# Fitting a helical minibinder to a nuclear transport factor 2 family protein

The site considered here, on a nuclear transport factor 2 family protein from Rhodobacterales, mixes nonpolar side chains with charged groups and exposed backbone. A binder must cover the greasy surface while compensating any polar group that it cuts off from water.

Target sequence: MTEKALQQILDRQEIEAMNRQFAGALDGGTVEQFLAIFTEDVDYRSGGRVLQGHAALREFFEVRAAAGRVTRHLMSGLDIAFDGSEAALARSTWLTFAGAGAVPVANCTPFLVADVGDDCVRTAEGWRINRRVITPIFRNPEIAGPVGQIAGRP

Starting minibinder, 69 residues: DDDDDEQEELDEYVKKQFKKLSKQLKDAEKENKKNKKKGGPTSPATKKSEAKIEIIRMQMNALLALYYD

Folding the sequences together gives this model.
């Protein structure tokens, strides 16, 4: 096995681990675990929301924790295309359950199926996600709540 | 151009609402802690303050559902 081939296997494993850490952090982990997979200047997009950098991501994570949000993020279909030794594009499909309150949450209906696209970069400290775009493919309208009341307010 | 302005206004409104709700949650948690100390975990006062916490968290989760994470 060539040195380049071994390095690419290790890089694939590290990128896979970042995705496991994303899910683990949001599904009961810490904000430090969440931030550690992103570059300081990450461009994170989810629905209409854009979060720029660690400060914005930290605020988002802390709001989720205060809300007592209960989630499970299940990834499938991770596809990685390397662009040289320092960059990669990763794509995956995620199934998410979301709710609140005591477990087991009394709702087994999925909240979201989304495609996730990532720009990954190698840094001095390892691979990081520099851009993450979450595109909803299937969304459960019943979990969205009274969004119309909020959106209609001046 | 107009869509970007509308998204920014929504994001700021949501952020402001989260700040309000976070304060209400802290106050309700303090009330609940006092109720548990006085009457225990099953007293009517404790159940009422727990219900208040649940409502505030439901409101926070409704705002979070605007975003897909």
């Amino acid at each position: 096995m060539t040195e380049k081939a071994l390095q690419q296997i290790l890089d694939r494993q590290e990128i896979e681990a970042m995705n496991r850490q994303f899910a683990g952090a949001l599904d009961g982990g810490t904000v430090e675990q969440f931030l550690a997979i992103f570059t300081e200047d990450v461009d994170y997009r989810s629905g209409g929301r854009v979060l720029q950098g660690h400060a914005a991501l930290r605020e988002f994570f802390e709001v989720r924790a205060a809300a007592g949000r209960v989630t499970r993020h299940l990834m499938s279909g991770l596809d990685i295309a390397f662009d040289g030794s320092e960059a990669a594009l990763a794509r995956s499909t995620w199934l998410t359950f979301a709710g609140a309150g005591a477990v087991p949450v009394a709702n087994c209906t999925p909240f979201l199926v989304a495609d996730v696209g990532d720009d990954c970069v190698r840094t001095a400290e390892g691979w990081r996600i520099n851009r993450r775009v979450i595109t909803p493919i299937f969304r459960n309208p019943e979990i969205a709540g009274p969004v119309g009341q909020i959106a209609g307010r001046p | 151009d107009d869509d970007d302005d509308e998204q920014e206004e929504l994001d700021e409104y949501v952020k402001k609402q989260f700040k309000k709700l976070s304060k209400q949650l802290k106050d309700a948690e303090k009330e609940n802690k006092k109720n548990k100390k006085k009457g225990g975990p099953t007293s009517p006062a404790t159940k009422k303050s727990e219900a208040k916490i649940e409502i505030i968290r439901m409101q926070m989760n409704a705002l979070l559902a605007l975003y897909y994470d």

All structures and binding effects here are computed estimates that await experimental confirmation. Each mutant is made from the best design so far, called the parent, and is compared with it. Replacements always refer to the binder.

## 1. Arg57Tyr

Binder Arg57 lies in helix 2. The starting design has no reliable placement on the target, so its contacts are unknown. Is binding predicted to be worse or better with Arg57Tyr?

Prediction: Worse. The mutant cannot be placed reliably either, so no contact explains the result. Arginine stays.

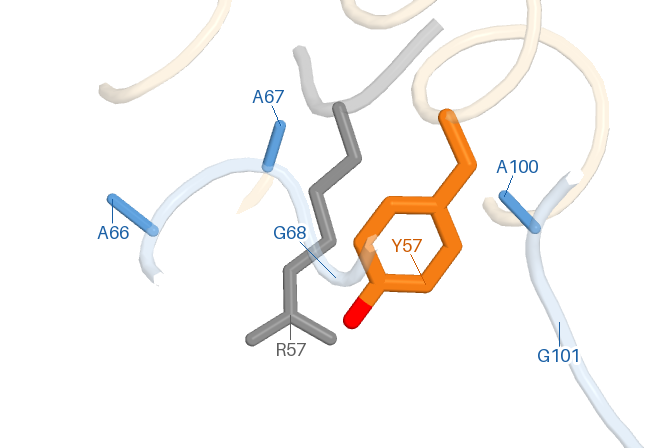
Arg57Tyr, with the old side chain in gray, the new one in orange, and target residues including Ala66, Ala67 and Gly68 in blue. In every panel, a dashed line is a polar contact in that particular model; a bond that most other predictions lack is treated as absent in the text.

## 2. Asn61Thr

Binder Asn61 sits a turn further along helix 2, also without known partners. Is the Asn61Thr mutant a predicted improvement over the parent?

Prediction: No, it is a step backward. Threonine's branched side chain is generally awkward in helices, but without a dependable complex the cause remains open. Asparagine stays.

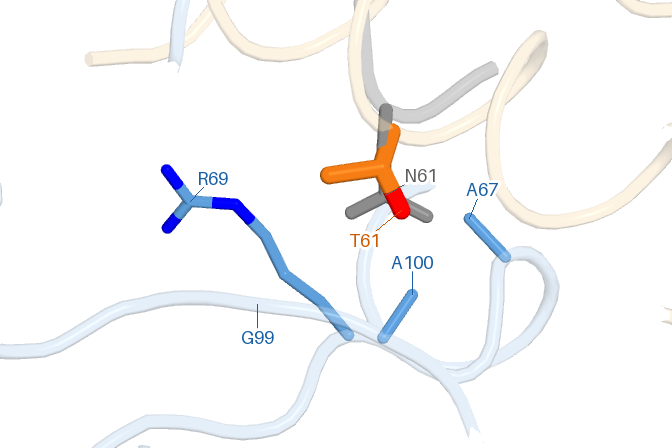
Asn61Thr beside target Ala67, Arg69, Gly99 and Ala100.

## 3. Tyr68Pro

Binder Tyr68 lies in the loop after helix 2, its contacts likewise undefined. Is Tyr68Pro good or bad for modelled binding?

Prediction: Good, by a large margin. The binder now adopts a well-defined position. The backbone of its Pro68 hydrogen-bonds to target Ser46 and Arg49, and the residue nestles against target Ser46, Gly47, Leu112, Ile134 and Pro136. The compact ring probably fits this largely nonpolar patch while holding the backbone ready for hydrogen bonding. This mutant becomes the parent.

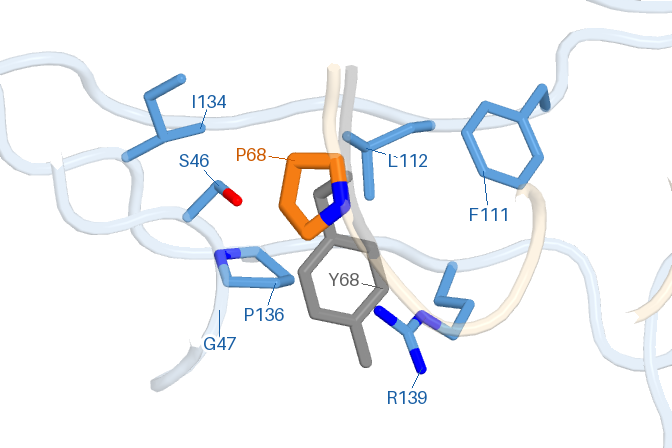
Tyr68Pro among target Ser46, Gly47, Leu112, Ile134 and Pro136.

## 4. Leu25Met + Tyr67Phe

Binder Leu25, in helix 1, rests against target Ala66, and binder Tyr67, in the terminal loop, against target Arg49. What is the expected binding outcome of Leu25Met + Tyr67Phe?

Prediction: Probably diminished binding. Met25 only grazes target Ala66, Phe67 retains the contact with target Arg49, and binder Asp69 now meets target Arg69. Methionine's flexibility or the missing tyrosine hydroxyl could be responsible, but the effects cannot be separated. Neither replacement is kept.

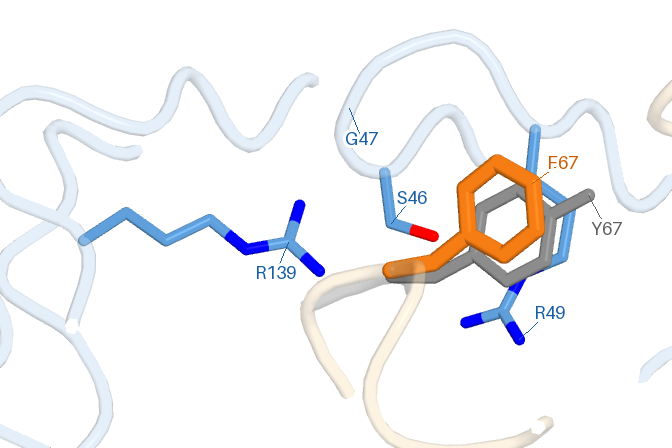
Tyr67Phe near target Ser46, Gly47, Arg49 and Arg139.

## 5. Ala65Asn

Binder Ala65, late in helix 2, touches target Phe111. Is computed binding worse or better with Ala65Asn?

Prediction: Better. Asn65 keeps that contact, reaches target Ile143, and hydrogen-bonds to target Arg69 and the Ile143 backbone. Binder Asp69 also comes against target Arg69. An amide can both donate and accept hydrogen bonds, so it likely satisfies polar groups that alanine's methyl cannot. The replacement is carried forward.

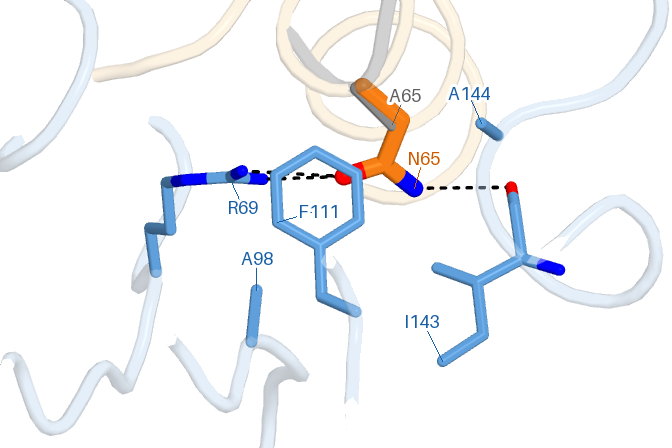
Ala65Asn with target Arg69, Phe111 and Ile143.

## 6. Asp11Gln + Leu25Val

In the binder's helix 1, Asp11 lies against target Arg49 and Leu25 against target Ala66. Is Asp11Gln + Leu25Val expected to improve on the parent's binding?

Prediction: Yes, an improvement. Gln11 still contacts target Arg49 and adds a hydrogen bond to the backbone of target Val50. Val25 scarcely reaches target Ala66, while binder Leu64 gains contact with target Phe60. Glutamine's longer reach is a plausible cause, though neither replacement is tested alone. Both enter the parent.

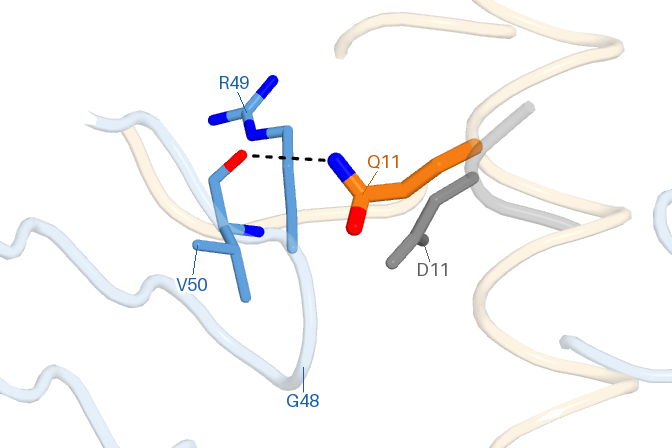
Asp11Gln alongside target Gly48, Arg49 and Val50.

## 7. Asp4Glu

Binder Asp4, early in helix 1, makes no lasting contact with the target. Is Asp4Glu good or bad for predicted binding?

Prediction: Neither good nor bad. Glutamate preserves the charge and, despite its extra length, finds no steady partner. The parent stands.

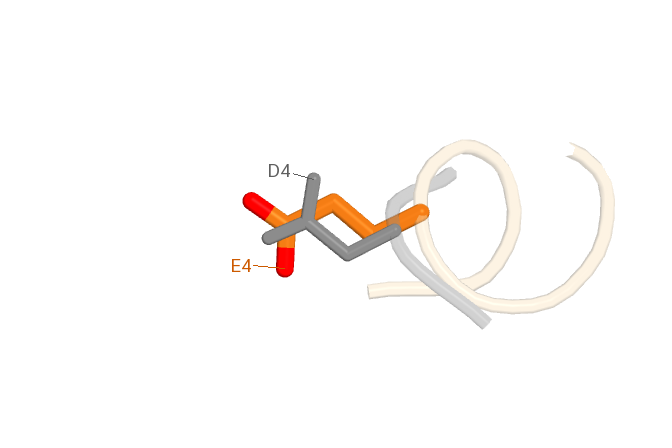
Asp4Glu, with no target residue near enough to draw.

## 8. Lys37Ala

Binder Lys37, in helix 1, has no persistent partner on the target. What is the expected binding outcome of Lys37Ala?

Prediction: Probably unchanged binding. Alanine has no partner either, suggesting that this position contributes little. Binder Gln11 gains a hydrogen bond to the backbone of target Gly48, without evident benefit. Lysine stays.

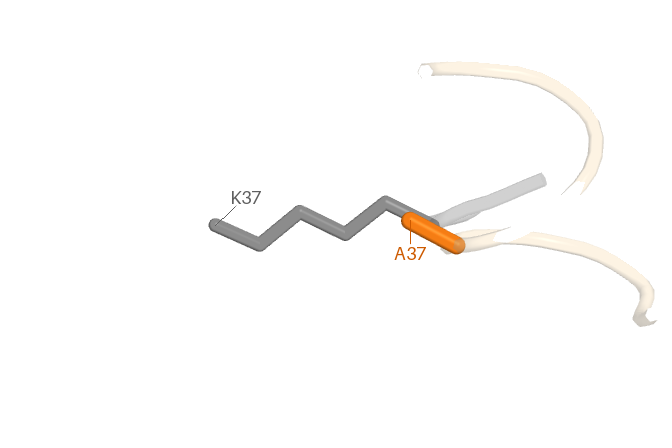
Lys37Ala, with no target residue within drawing range.

## 9. Gln11Arg

Binder Gln11, in helix 1, leans on target Arg49 and hydrogen-bonds to the backbone of target Val50. Is binding predicted to be worse or better with Gln11Arg?

Prediction: Far worse. The binder no longer has a credible placement. Both aspartate and glutamine can sit here, so repulsion between the new positive charge and target Arg49 is a reasonable inference. Glutamine is retained.

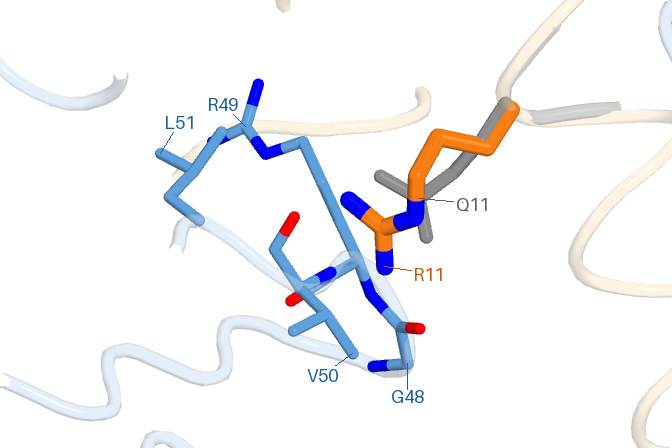
Gln11Arg superimposed on the parent's pose, near target Gly48, Arg49, Val50 and Leu51.

## 10. Leu64Val

Binder Leu64, in helix 2, fits against target Phe60, Val63, Arg64 and Arg69. Is the Leu64Val mutant a predicted improvement over the parent?

Prediction: No, it is a large step backward, and the arrangement of the complex becomes uncertain. Valine is also nonpolar, but it is shorter and branches next to the backbone. It probably cannot span this patch and may weaken the helix. Leucine stays.

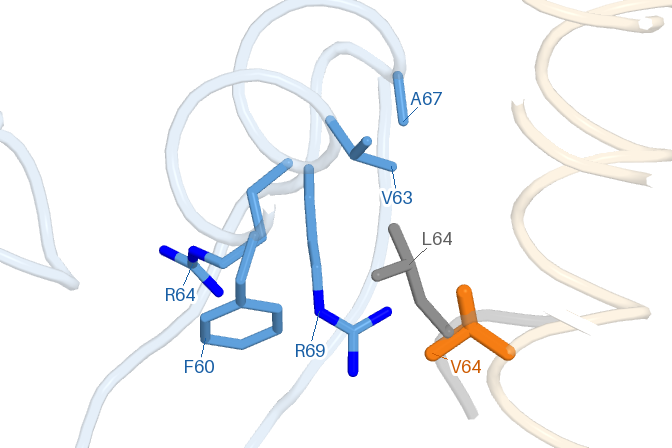
Leu64Val laid onto the parent's pose, with target Phe60, Val63, Arg64 and Arg69.

## 11. Arg57Leu + Asn65Asp

In helix 2, binder Arg57 hydrogen-bonds to the backbone of target Ala66 and touches target Ala67. Binder Asn65 hydrogen-bonds to target Arg69 and contacts target Phe111 and Ile143. Is Arg57Leu + Asn65Asp good or bad for modelled binding?

Prediction: Very bad. No trustworthy pose remains. Leucine's side chain cannot hydrogen-bond, and aspartate, although it might pair with target Arg69, loses the amide donor and brings charge against nonpolar residues. Either could be to blame, and both are discarded.

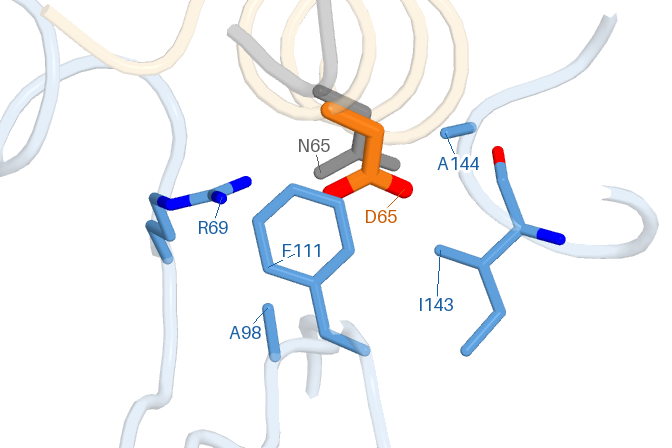
Asn65Asp overlaid on the parent's pose, near target Arg69, Phe111 and Ile143.

## 12. Arg57Thr

Binder Arg57 still links helix 2 to the backbone of target Ala66 and rests on target Ala67. What is the expected binding outcome of Arg57Thr?

Prediction: Probably greatly diminished binding. This replacement alone leaves the binder without a reliable position. Threonine is likely too short to reach the target backbone. With tyrosine also faring poorly in mutant 1, the position seems to favor arginine's long, flexible hydrogen-bond donor. The parent is kept.

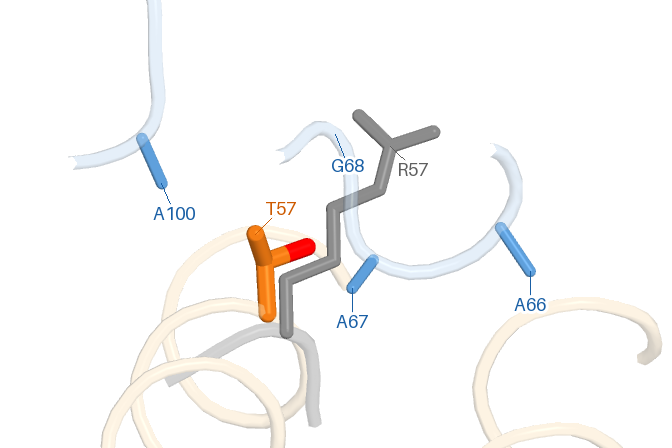
Arg57Thr superimposed on the parent's pose, beside target Ala66, Ala67 and Gly68.

## 13. Phe18Leu + Met58Gln

Binder Phe18, in helix 1, contacts target Val63, whereas binder Met58, in helix 2, has no steady target partner. Is computed binding worse or better with Phe18Leu + Met58Gln?

Prediction: Better. Leu18 still meets target Val63, and Gln58 remains unengaged. Elsewhere, binder Gln11 hydrogen-bonds to the backbone of target Gly48, and binder Val25 settles against target Ala66. Helix 1 may seat more closely, but neither replacement can take the credit alone. Both are carried forward.

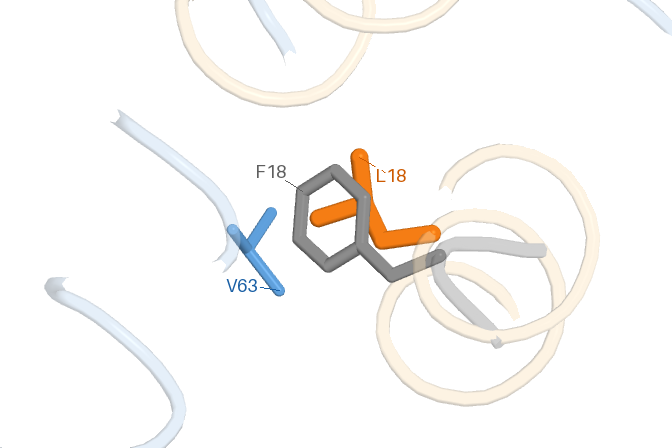
Phe18Leu next to target Val63.

## 14. Lys19Leu

Binder Lys19, in helix 1, forms a salt bridge with target Glu59. Is Lys19Leu expected to improve on the parent's binding?

Prediction: No, it is on par. Leucine lies against target Glu59 without pairing charges, and binder Leu64 loses contact with target Val63. Salt bridges exposed to water often yield little net energy, which may be why this one is dispensable. Lysine stays.

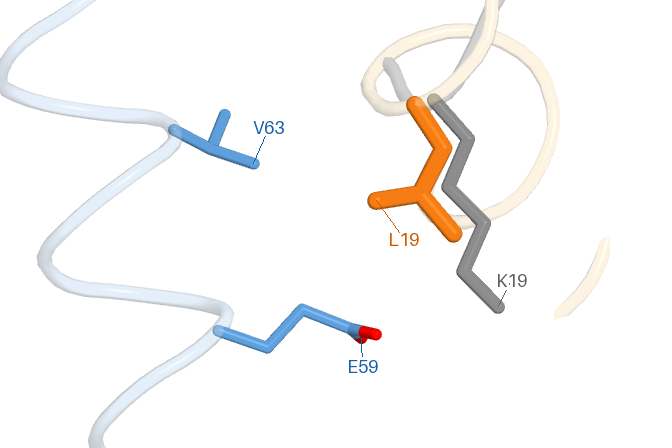
Lys19Leu with target Glu59 and Val63.

## 15. Ala45Glu

Binder Ala45, early in helix 2, does not consistently touch the target. Is Ala45Glu good or bad for predicted binding?

Prediction: Neither. Glutamate forms no lasting contact, and its charge is presumably too far from the site's arginines to matter. The replacement is not adopted.

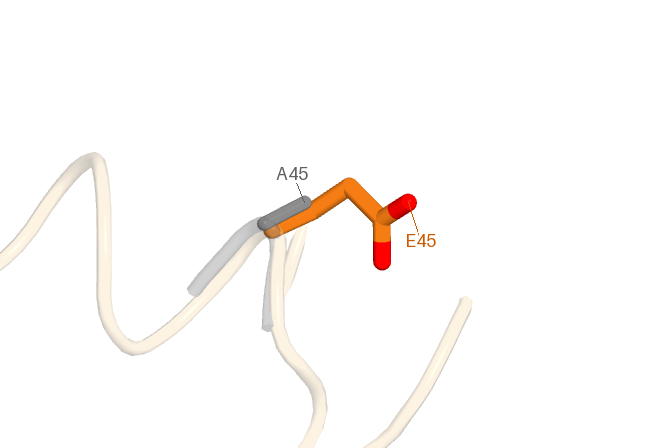
Ala45Glu, with no target residue close enough to show.

## 16. Asp4Glu

Binder Asp4, in helix 1, still lacks a target partner in the parent that now carries Phe18Leu + Met58Gln. What is the expected binding outcome of Asp4Glu here?

Prediction: Probably unchanged binding. As in mutant 7, glutamate stays clear of the interface. Aspartate remains.

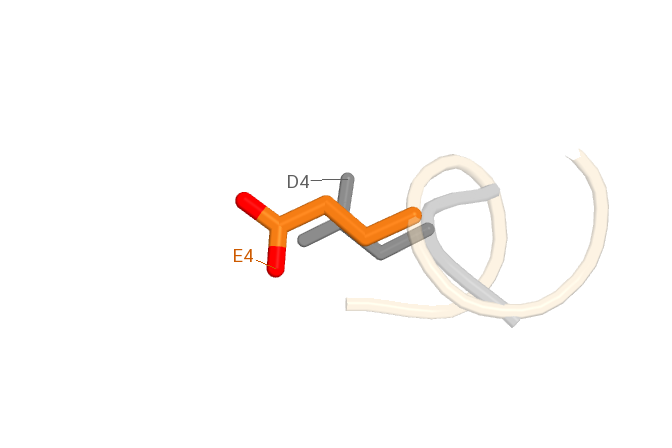
Asp4Glu, with no target residue in the vicinity to draw.

## 17. Asp27Ala

Binder Asp27, in helix 1, has no sustained target contact. Is modelled binding worse or better with Asp27Ala?

Prediction: Neither; it is unchanged. Alanine is equally unengaged, so the charge here appears unimportant. Binder Leu64 slips away from target Val63 at no apparent cost. The parent stands.

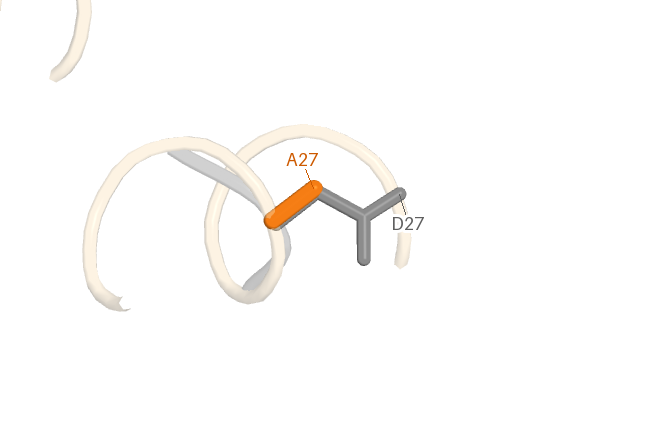
Asp27Ala, with no target residue near enough to appear.

## 18. Gln7Leu

Binder Gln7, in helix 1, holds no regular contact with the target. Is the Gln7Leu mutant a predicted improvement over the parent?

Prediction: No, it is on par. Leucine gains no steady partner, and binder Leu66 loses contact with target Ile150. Added nonpolar surface seems to offer little unless the target covers it. Glutamine stays.

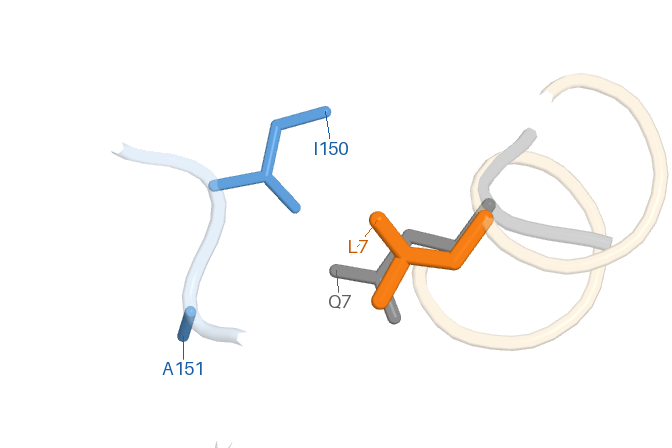
Gln7Leu near target Ile150 and Ala151.

## What this target wants from a binder

The best design overall is mutant 13, which is predicted to bind far better than the start. It carries Asp11Gln + Phe18Leu + Leu25Val + Met58Gln + Ala65Asn + Tyr68Pro.

Final sequence: DDDDDEQEELQEYVKKQLKKLSKQVKDAEKENKKNKKKGGPTSPATKKSEAKIEIIRQQMNALLNLYPD

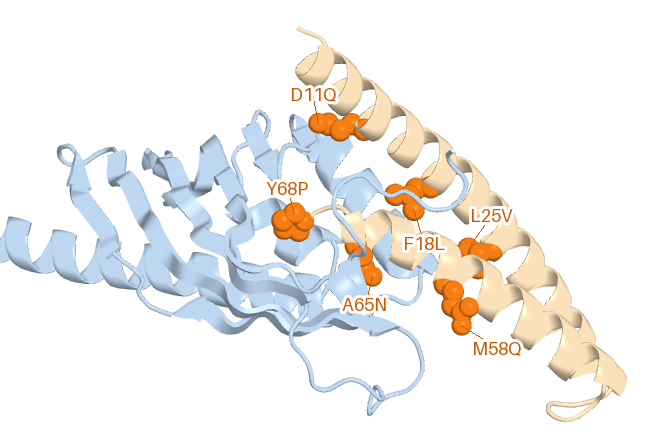
The whole final complex, with the target in pale blue, the binder in pale orange, and side chains that differ from the start as orange spheres.

The predictions favor an interface built around the end of helix 2 and the loop after it. Proline at binder position 68 suits the patch formed by target Leu112, Ile134 and Pro136. Binder position 64 calls for leucine's nonpolar reach, 65 for an amide that links target Arg69 to the Ile143 backbone, and 57 for an arginine that reaches the backbone of target Ala66.

In the final model, binder Asn61 also hydrogen-bonds to target Arg69 and the Ala67 backbone. Binder Asp69 forms salt bridges with target Arg64 and Arg69, although no mutant tests their value.

On helix 1, the predictions favor a neutral hydrogen-bonding side chain at position 11, facing the backbone of target Gly48 and Val50. Binder Leu18 and Val25 supply nonpolar contacts with target Val63 and Ala66. All three binder residues arrive in paired replacements, so their individual worth is less certain.

The predictions argue against positive charge beside target Arg49, and against short, branched side chains at binder positions 57, 61 and 64. They show little to gain from the replacements tried at binder positions 4, 7, 27, 37 and 45, which lie outside the interface, or from trading the salt bridge at 19 for a nonpolar side chain.